A tryptophan on a helix of the target, a response regulator from Cyanophyceae, marked the site for this 88-residue minibinder. Nearby, a second tryptophan followed a positively charged loop. The structures here were all computed, and every verdict on binding is a prediction from a modeled interface, not a measurement.

Target sequence: MILILENDPAFRKSLTTWLVLEGFSVQAAGDGITGLQLIQSQHPDAVICDLDLPKLNGLDVLKALRQNASVADTAFLLMSSNPNDKMRCQAQKLGANGFLEKRRMWNQLSLILKSCLSNQS

Starting binder: SEEELERRLRELADDPAEDSLEDRLGLLFHLMLASDEEFTREEIERLIEKIIEEAEEANPDIPEEKKEQVRRIGRDRIEKYLEYWRRQ

Computed backbone of the complex, before any changes:
Amino acid sequence: MILILENDPAFRKSLTTWLVLEGFSVQAAGDGITGLQLIQSQHPDAVICDLDLPKLNGLDVLKALRQNASVADTAFLLMSSNPNDKMRCQAQKLGANGFLEKRRMWNQLSLILKSCLSNQS
Amino acid sequence: SEEELERRLRELADDPAEDSLEDRLGLLFHLMLASDEEFTREEIERLIEKIIEEAEEANPDIPEEKKEQVRRIGRDRIEKYLEYWRRQ
């Protein structure tokens, strides 16, 4: 199961539908606090998380996830509309498995997810 | 609408050196899935050909095999898209 954390309803709908059409089981949430609750209760195989989330931003969610031993090794992909090198470096330091540019991610998304999931074995 | 979708696609495709045909195709389908509108097969096919035409104008040396691959990928995605809407 893939968990999507994204505040924008249109992007959340599009990404959910895209992954369902690619054969993934998907759940979604609109904020970081709900996201952490779902991670802990559902134990997703991977999380795709927008950097810019209300309540807890994507870096805060990642940090909390990595500090929780029961879910610490969950595959975690960050995404951003306007990535820069500083953001990518921060994400890497906190243990993100990848960092996606939201307008360019679509064609490679399934491949990136499959790569992250196979590396967890 | 088709015109609104085309306009948004052009706004988001701002760097030809970084925007492959596959990236633009993926972005088209993202925008279609984000929309509250259902698009017809004909509308989607026109938009795919428009993407290819714009790429040809920017780079006339694009291999015919690459353009046909993009058309093939597009047709496969149209089928999935239309199936999704039929179930709604």
């Amino acid at each position: 199961m893939i968990l999507i954390l994204e505040n924008d309803p249109a992007f959340r709908k599009s990404l959910t539908t895209w992954l369902v059409l690619e054969g993934f089981s998907v759940q979604a949430a609109g904020d970081g606090i709900t996201g952490l609750q779902l991670i802990q209760s559902q134990h997703p195989d991977a999380v795709i998380c927008d950097l810019d989330l209300p309540k807890l931003n994507g870096l805060d969610v990642l940090k909390a996830l990595r500090q929780n031993a029961s879910v610490a090794d969950t595959a975690f992909l960050l995404m951003s509309s306007n990535p820069n090198d500083k953001m990518r470096c921060q994400a890497q330091k906190l243990g993100a498995n990848g960092f996606l540019e939201k307008r360019r991610m679509w064609n490679q998304l399934s491949l990136i997810l499959k790569s992250c999931l196979s590396n967890q074995s | 609408s088709e015109e609104e979708l085309e306009r948004r696609l052009r706004e988001l495709a701002d760097d030809p050196a970084e925007d492959s045909l596959e990236d633009r195709l993926g972005l088209l389908f993202h925008l279609m899935l984000a929309s509250d509108e259902e698009f017809t097969r004909e509308e989607i096919e026109r938009l795919i050909e428009k993407i290819i035409e714009e790429a040809e104008e920017a780079n006339p040396d694009i291999p015919e095999e690459k353009k046909e691959q993009v058309r093939r990928i597009g047709r496969d995605r149209i089928e999935k898209y239309l199936e999704y809407w039929r179930r709604q």

The binder's second helix lay across the site, with F29 and L33 against the target's W18, and H30 against its F11, S14 and W106. An acidic binder loop faced the target's R103 and R104. Each mutant was built on the best design so far, called the working design.

Predicted affinity following E18L+G26S turned out lower. Leucine kept the binder loop's backbone hydrogen bond to the target's R104 but gave up the salt bridge. In the second helix, G26 had only grazed the target's W18 and W106, whereas serine pressed against both and hydrogen-bonded to N107. The binder's F29 lost hold of W18, possibly through crowding.

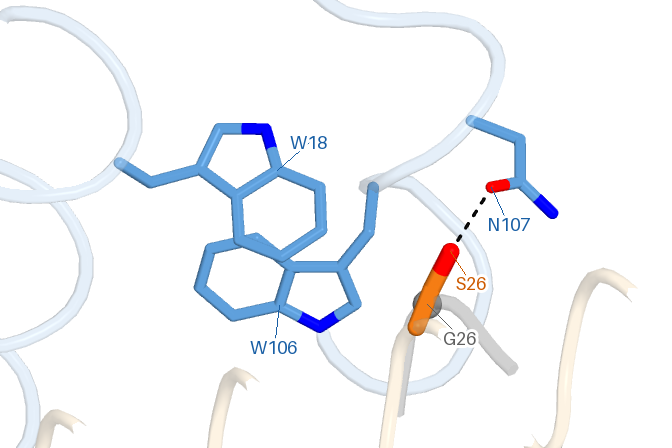
G26S beside the target's W18, W106 and N107, with the old side chain gray, the new one orange and target residues blue. Each close-up shows one of several predicted models, with close polar atoms joined by dashes; some don't hold up in repeat predictions, and the text doesn't count them.

Once G26Y+R77Q was introduced, the modeled interaction weakened sharply, and no reliable pose emerged. A bulky ring at 26 may have been hard to accommodate, but the mutant also replaced R77, which had leaned on the target's W18 from the fourth helix.

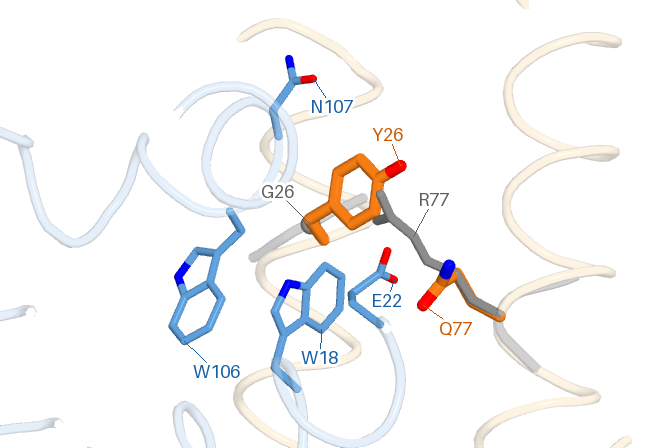
G26Y and R77Q with the target's W18, E22, W106 and N107.

S1G+E18Q was favorable in the prediction and became the working design. Position 1 had no lasting contact before or after, and glutamine gave up the glutamate's bonds to the target's R104. The contacts did not explain the gain.

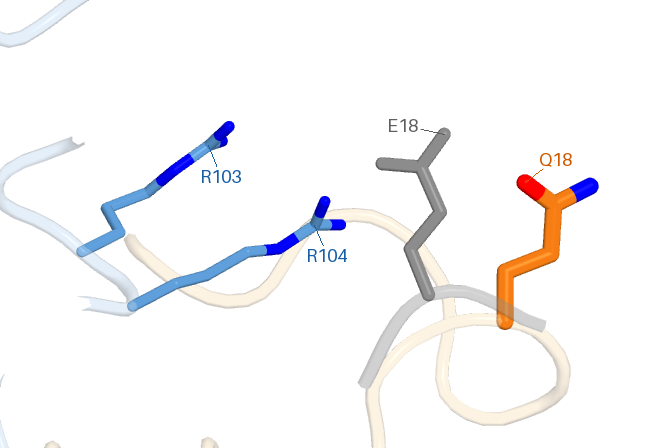
E18Q near the target's R103 and R104.

Computed affinity following E22K+L33D+D36S came out lower, and the pose shifted. Binder position 22 still met the target's N107, while S36 lost the salt bridge to K13. D33 paired with K13 instead and hydrogen-bonded to S14, abandoning leucine's contacts with T17 and W18. The new polar bonds were probably poor compensation for that nonpolar cover.

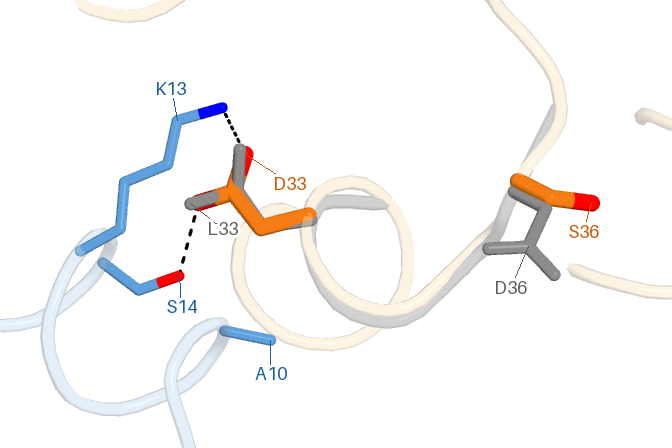
L33D and D36S with the target's A10, K13 and S14, the old binder laid onto the new pose.

With D23K+R77L+I78V, the predicted interaction weakened greatly and the binder docked differently. Position 23 left the target's R104 for a salt bridge with D8, plausibly because lysine was unwelcome beside arginine. L77 still touched W18 but could not keep arginine's salt bridge to the target's E22. Position 78 stayed off the interface.

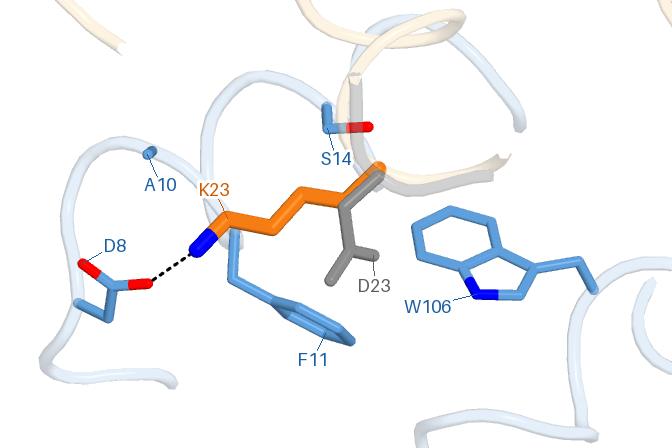
D23K with the target's D8, A10, F11, S14 and W106, the old binder laid onto the new pose.

L12F+G26D was strongly unfavorable in the model, which found no dependable pose. L12, in the first helix, had only brushed the target's R103. Placing a carboxylate between the target's tryptophans seemed the likelier problem, though the substitutions were not separated.

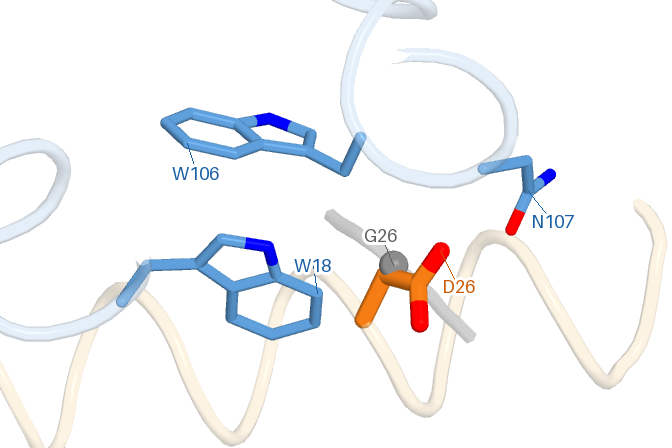
G26D beside the target's W18, W106 and N107.

Predicted affinity following D19L+Y84W turned out higher, making this the working design. In the loop, L19 traded a salt bridge for nonpolar contact with the target's R104, and the binder's D23 took up the charge pairing. The binder's L12 and Q18 gained backbone hydrogen bonds to R103 and R104, although its D14 lost a salt bridge. On the fourth helix, W84 covered the target's T17 and L21, as tyrosine had, with a larger ring. Either substitution could have supplied the gain.

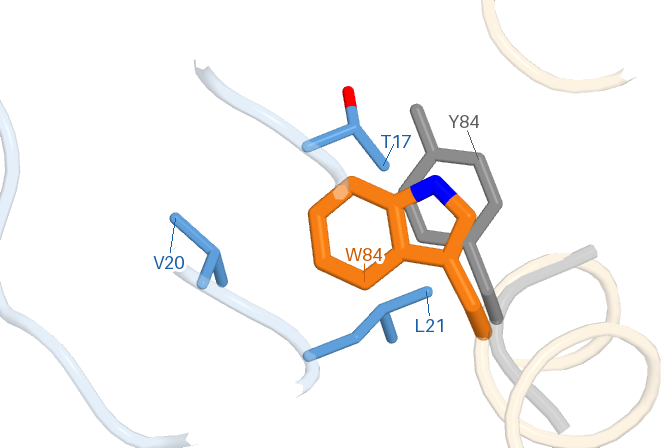
Y84W with the target's T17, V20 and L21.

When G26D+R77G went in, the computed interaction weakened drastically, with no trustworthy pose. Aspartate again sat where glycine had skirted the tryptophans. Glycine at 77 also removed a side chain that had covered the target's W18, and may have loosened its helix.

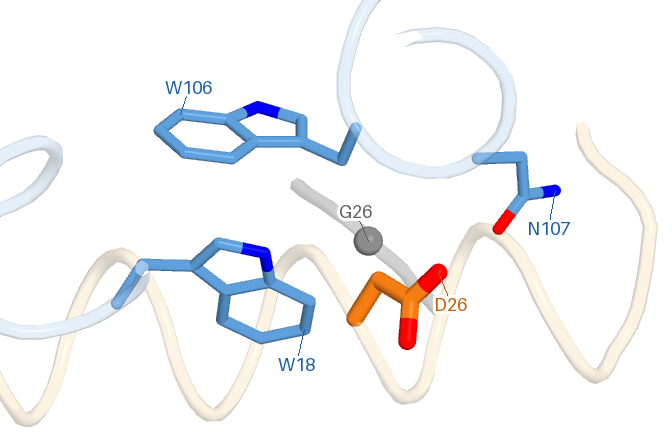
G26D with the target's W18, W106 and N107.

The model rated Q18D+G26Y+L27W highly unfavorable. D18 formed salt bridges with the target's R103 and R104, Y26 met both its tryptophans, and W27 reached beyond R103 to F11 and W106. Yet the binder's F29 left W18 and its D23 lost the bridge to R104. The big rings may have displaced better contacts than they made.

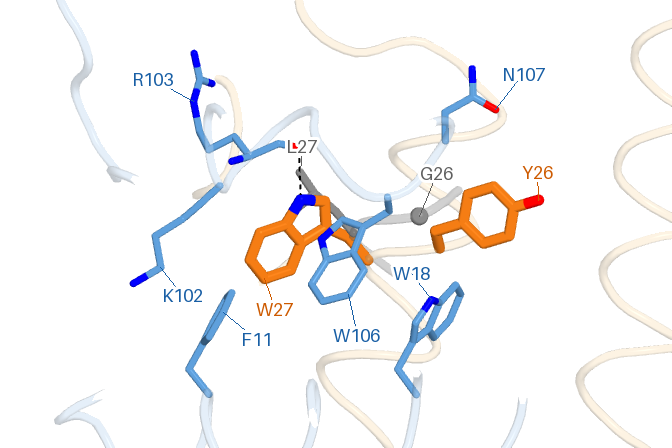
L27W and G26Y among the target's F11, W18, K102, R103, W106 and N107.

Expected affinity following Q18E+L27D+I73E was lower. E18 kept the backbone bond to the target's R104, and E73 only skimmed N107. D27 added a salt bridge to R103, but the binder's R24 now sat near that same positive charge and L19 slipped off R104, perhaps outweighing the new pair.

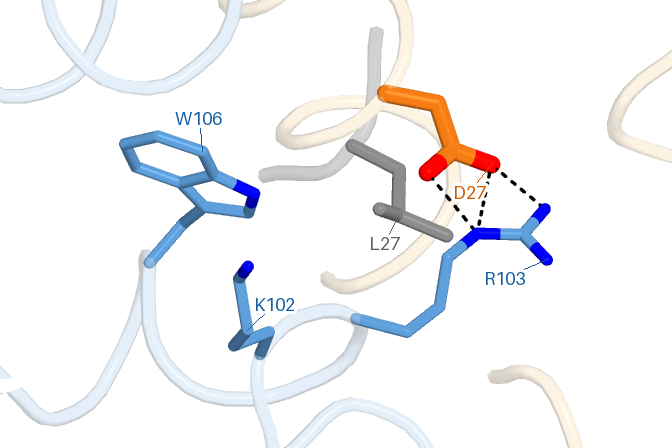
L27D with the target's K102, R103 and W106.

Once L12D+E22R was introduced, the modeled interaction weakened. Position 12 kept its backbone hydrogen bond to the target's R103, while arginine at binder position 22 largely lost touch with N107. Like the earlier lysine there, it may have been ill suited to a neighborhood already rich in positive charge.

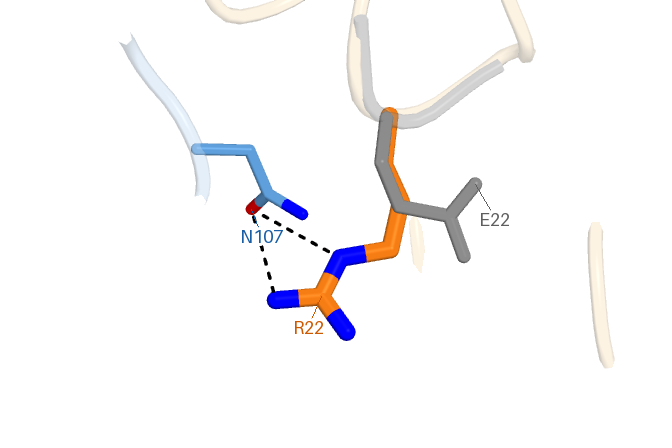
E22R beside the target's N107.

D14G+Q18E+S35T proved favorable in the prediction and was carried forward as the working design. The restored E18 formed a salt bridge with the target's R103 while holding R104 through a backbone bond. T35 preserved serine's backbone bond to the target's K13. Binder position 14 made no steady contact, but glycine's flexibility may have helped neighboring A13 form its new backbone bond to R103.

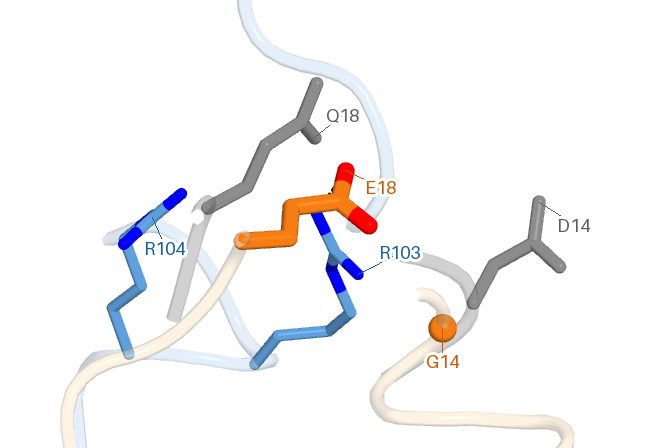
Q18E and D14G near the target's R103 and R104.

Predicted affinity following L19V+L33M turned out much lower, conservative as both substitutions looked. V19 rested against the target's R103 instead of R104, and the binder's D23 lost its salt bridge. M33 retained the target's S14, T17 and W18 but missed L21, suggesting that shape mattered as well as hydrophobicity.

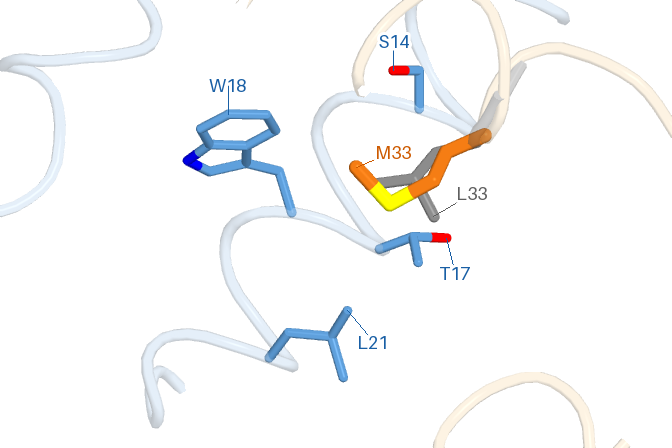
L33M with the target's S14, T17, W18 and L21.

With L12Y+A34D, the computed interaction weakened markedly. Y12 lay against the target's R103 but lost the backbone bond. Alanine had nestled against the target's A10, whereas D34 made only glancing contact there, and the binder's T35 lost its bond to K13. A charged group probably fit this spot poorly.

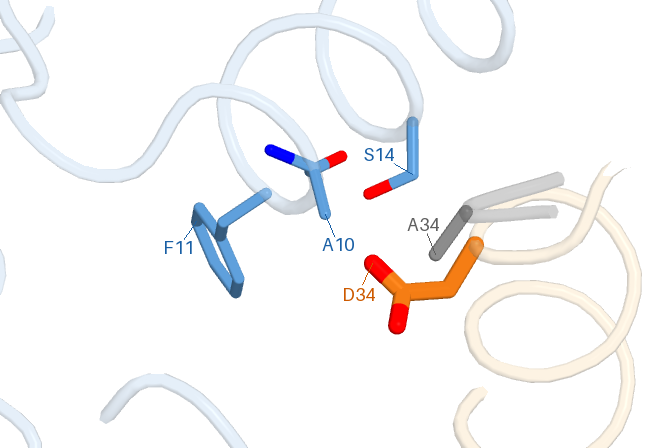
A34D with the target's A10, F11 and S14.

D23W+F29M was predicted to be very unfavorable and yielded no convincing pose. It removed both the acid paired with the target's R104 and the aromatic ring against W18, so either loss, or tryptophan's bulk, could have been responsible.

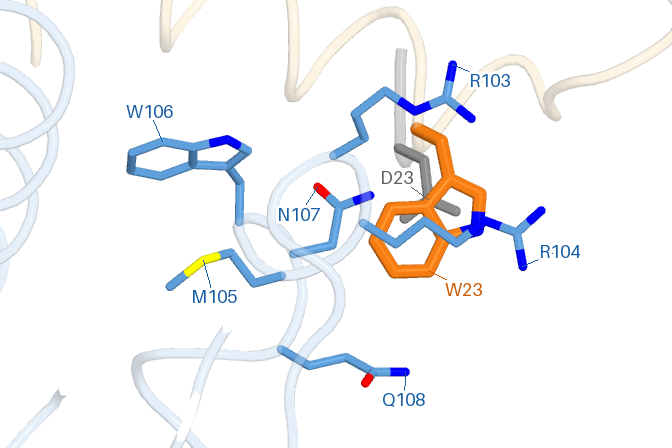
D23W near the target's R103, R104, W106 and N107.

Modeled affinity following L21M+E38R+D76E was essentially unchanged, and the working design stayed. None of these binder positions held a steady target contact before or after.

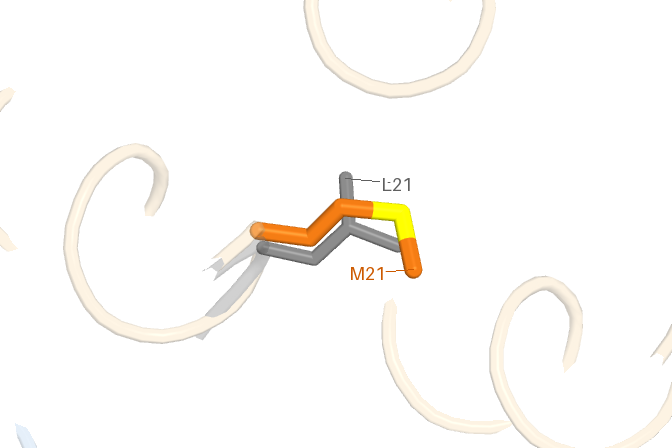
L21M, with no target residue close enough to be drawn.

The best design overall carried S1G+D14G+D19L+S35T+Y84W, with position 18 back at glutamate. It had a confidently modeled interface and was predicted to bind far better than the start.

Final binder: GEEELERRLRELAGDPAELSLEDRLGLLFHLMLATDEEFTREEIERLIEKIIEEAEEANPDIPEEKKEQVRRIGRDRIEKYLEWWRRQ

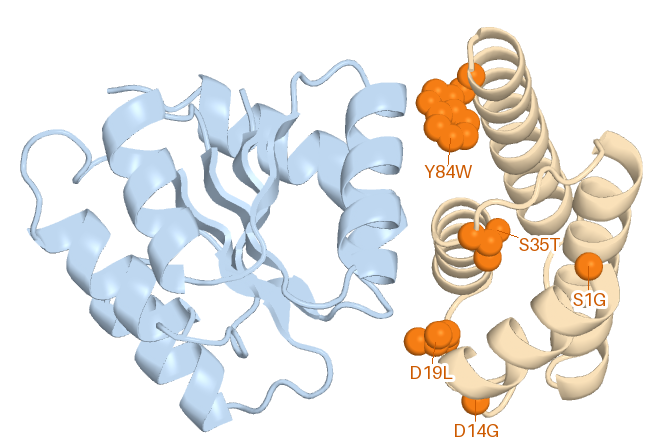
The final complex, target pale blue and binder pale orange, with side chains that differ from the start as orange spheres.

Because substitutions always came in groups, single-position preferences remained inferences. On the target's helical face, the predictions favored nonpolar cover: the binder's F29, L33 and the long stem of R77 around W18, a large aromatic at 84 over T17 and L21, and a small alanine at 34 against A10. H30, unchanged throughout, linked F11, S14 and W106. At the edges, the binder's D36 and K80 paired with the target's K13 and E22.

At the target's R103 and R104, the predictions favored a mixture: acids at binder positions 18 and 23, leucines at 19 and 27, and backbone hydrogen bonds from 12, 13 and 18. They disfavored mutants with positive charge at binder positions 22 or 23, aspartate at 27, 33 or 34, or any of the replacements tried for G26. Beside the two tryptophans, the modeled target seemed to want the room that glycine left.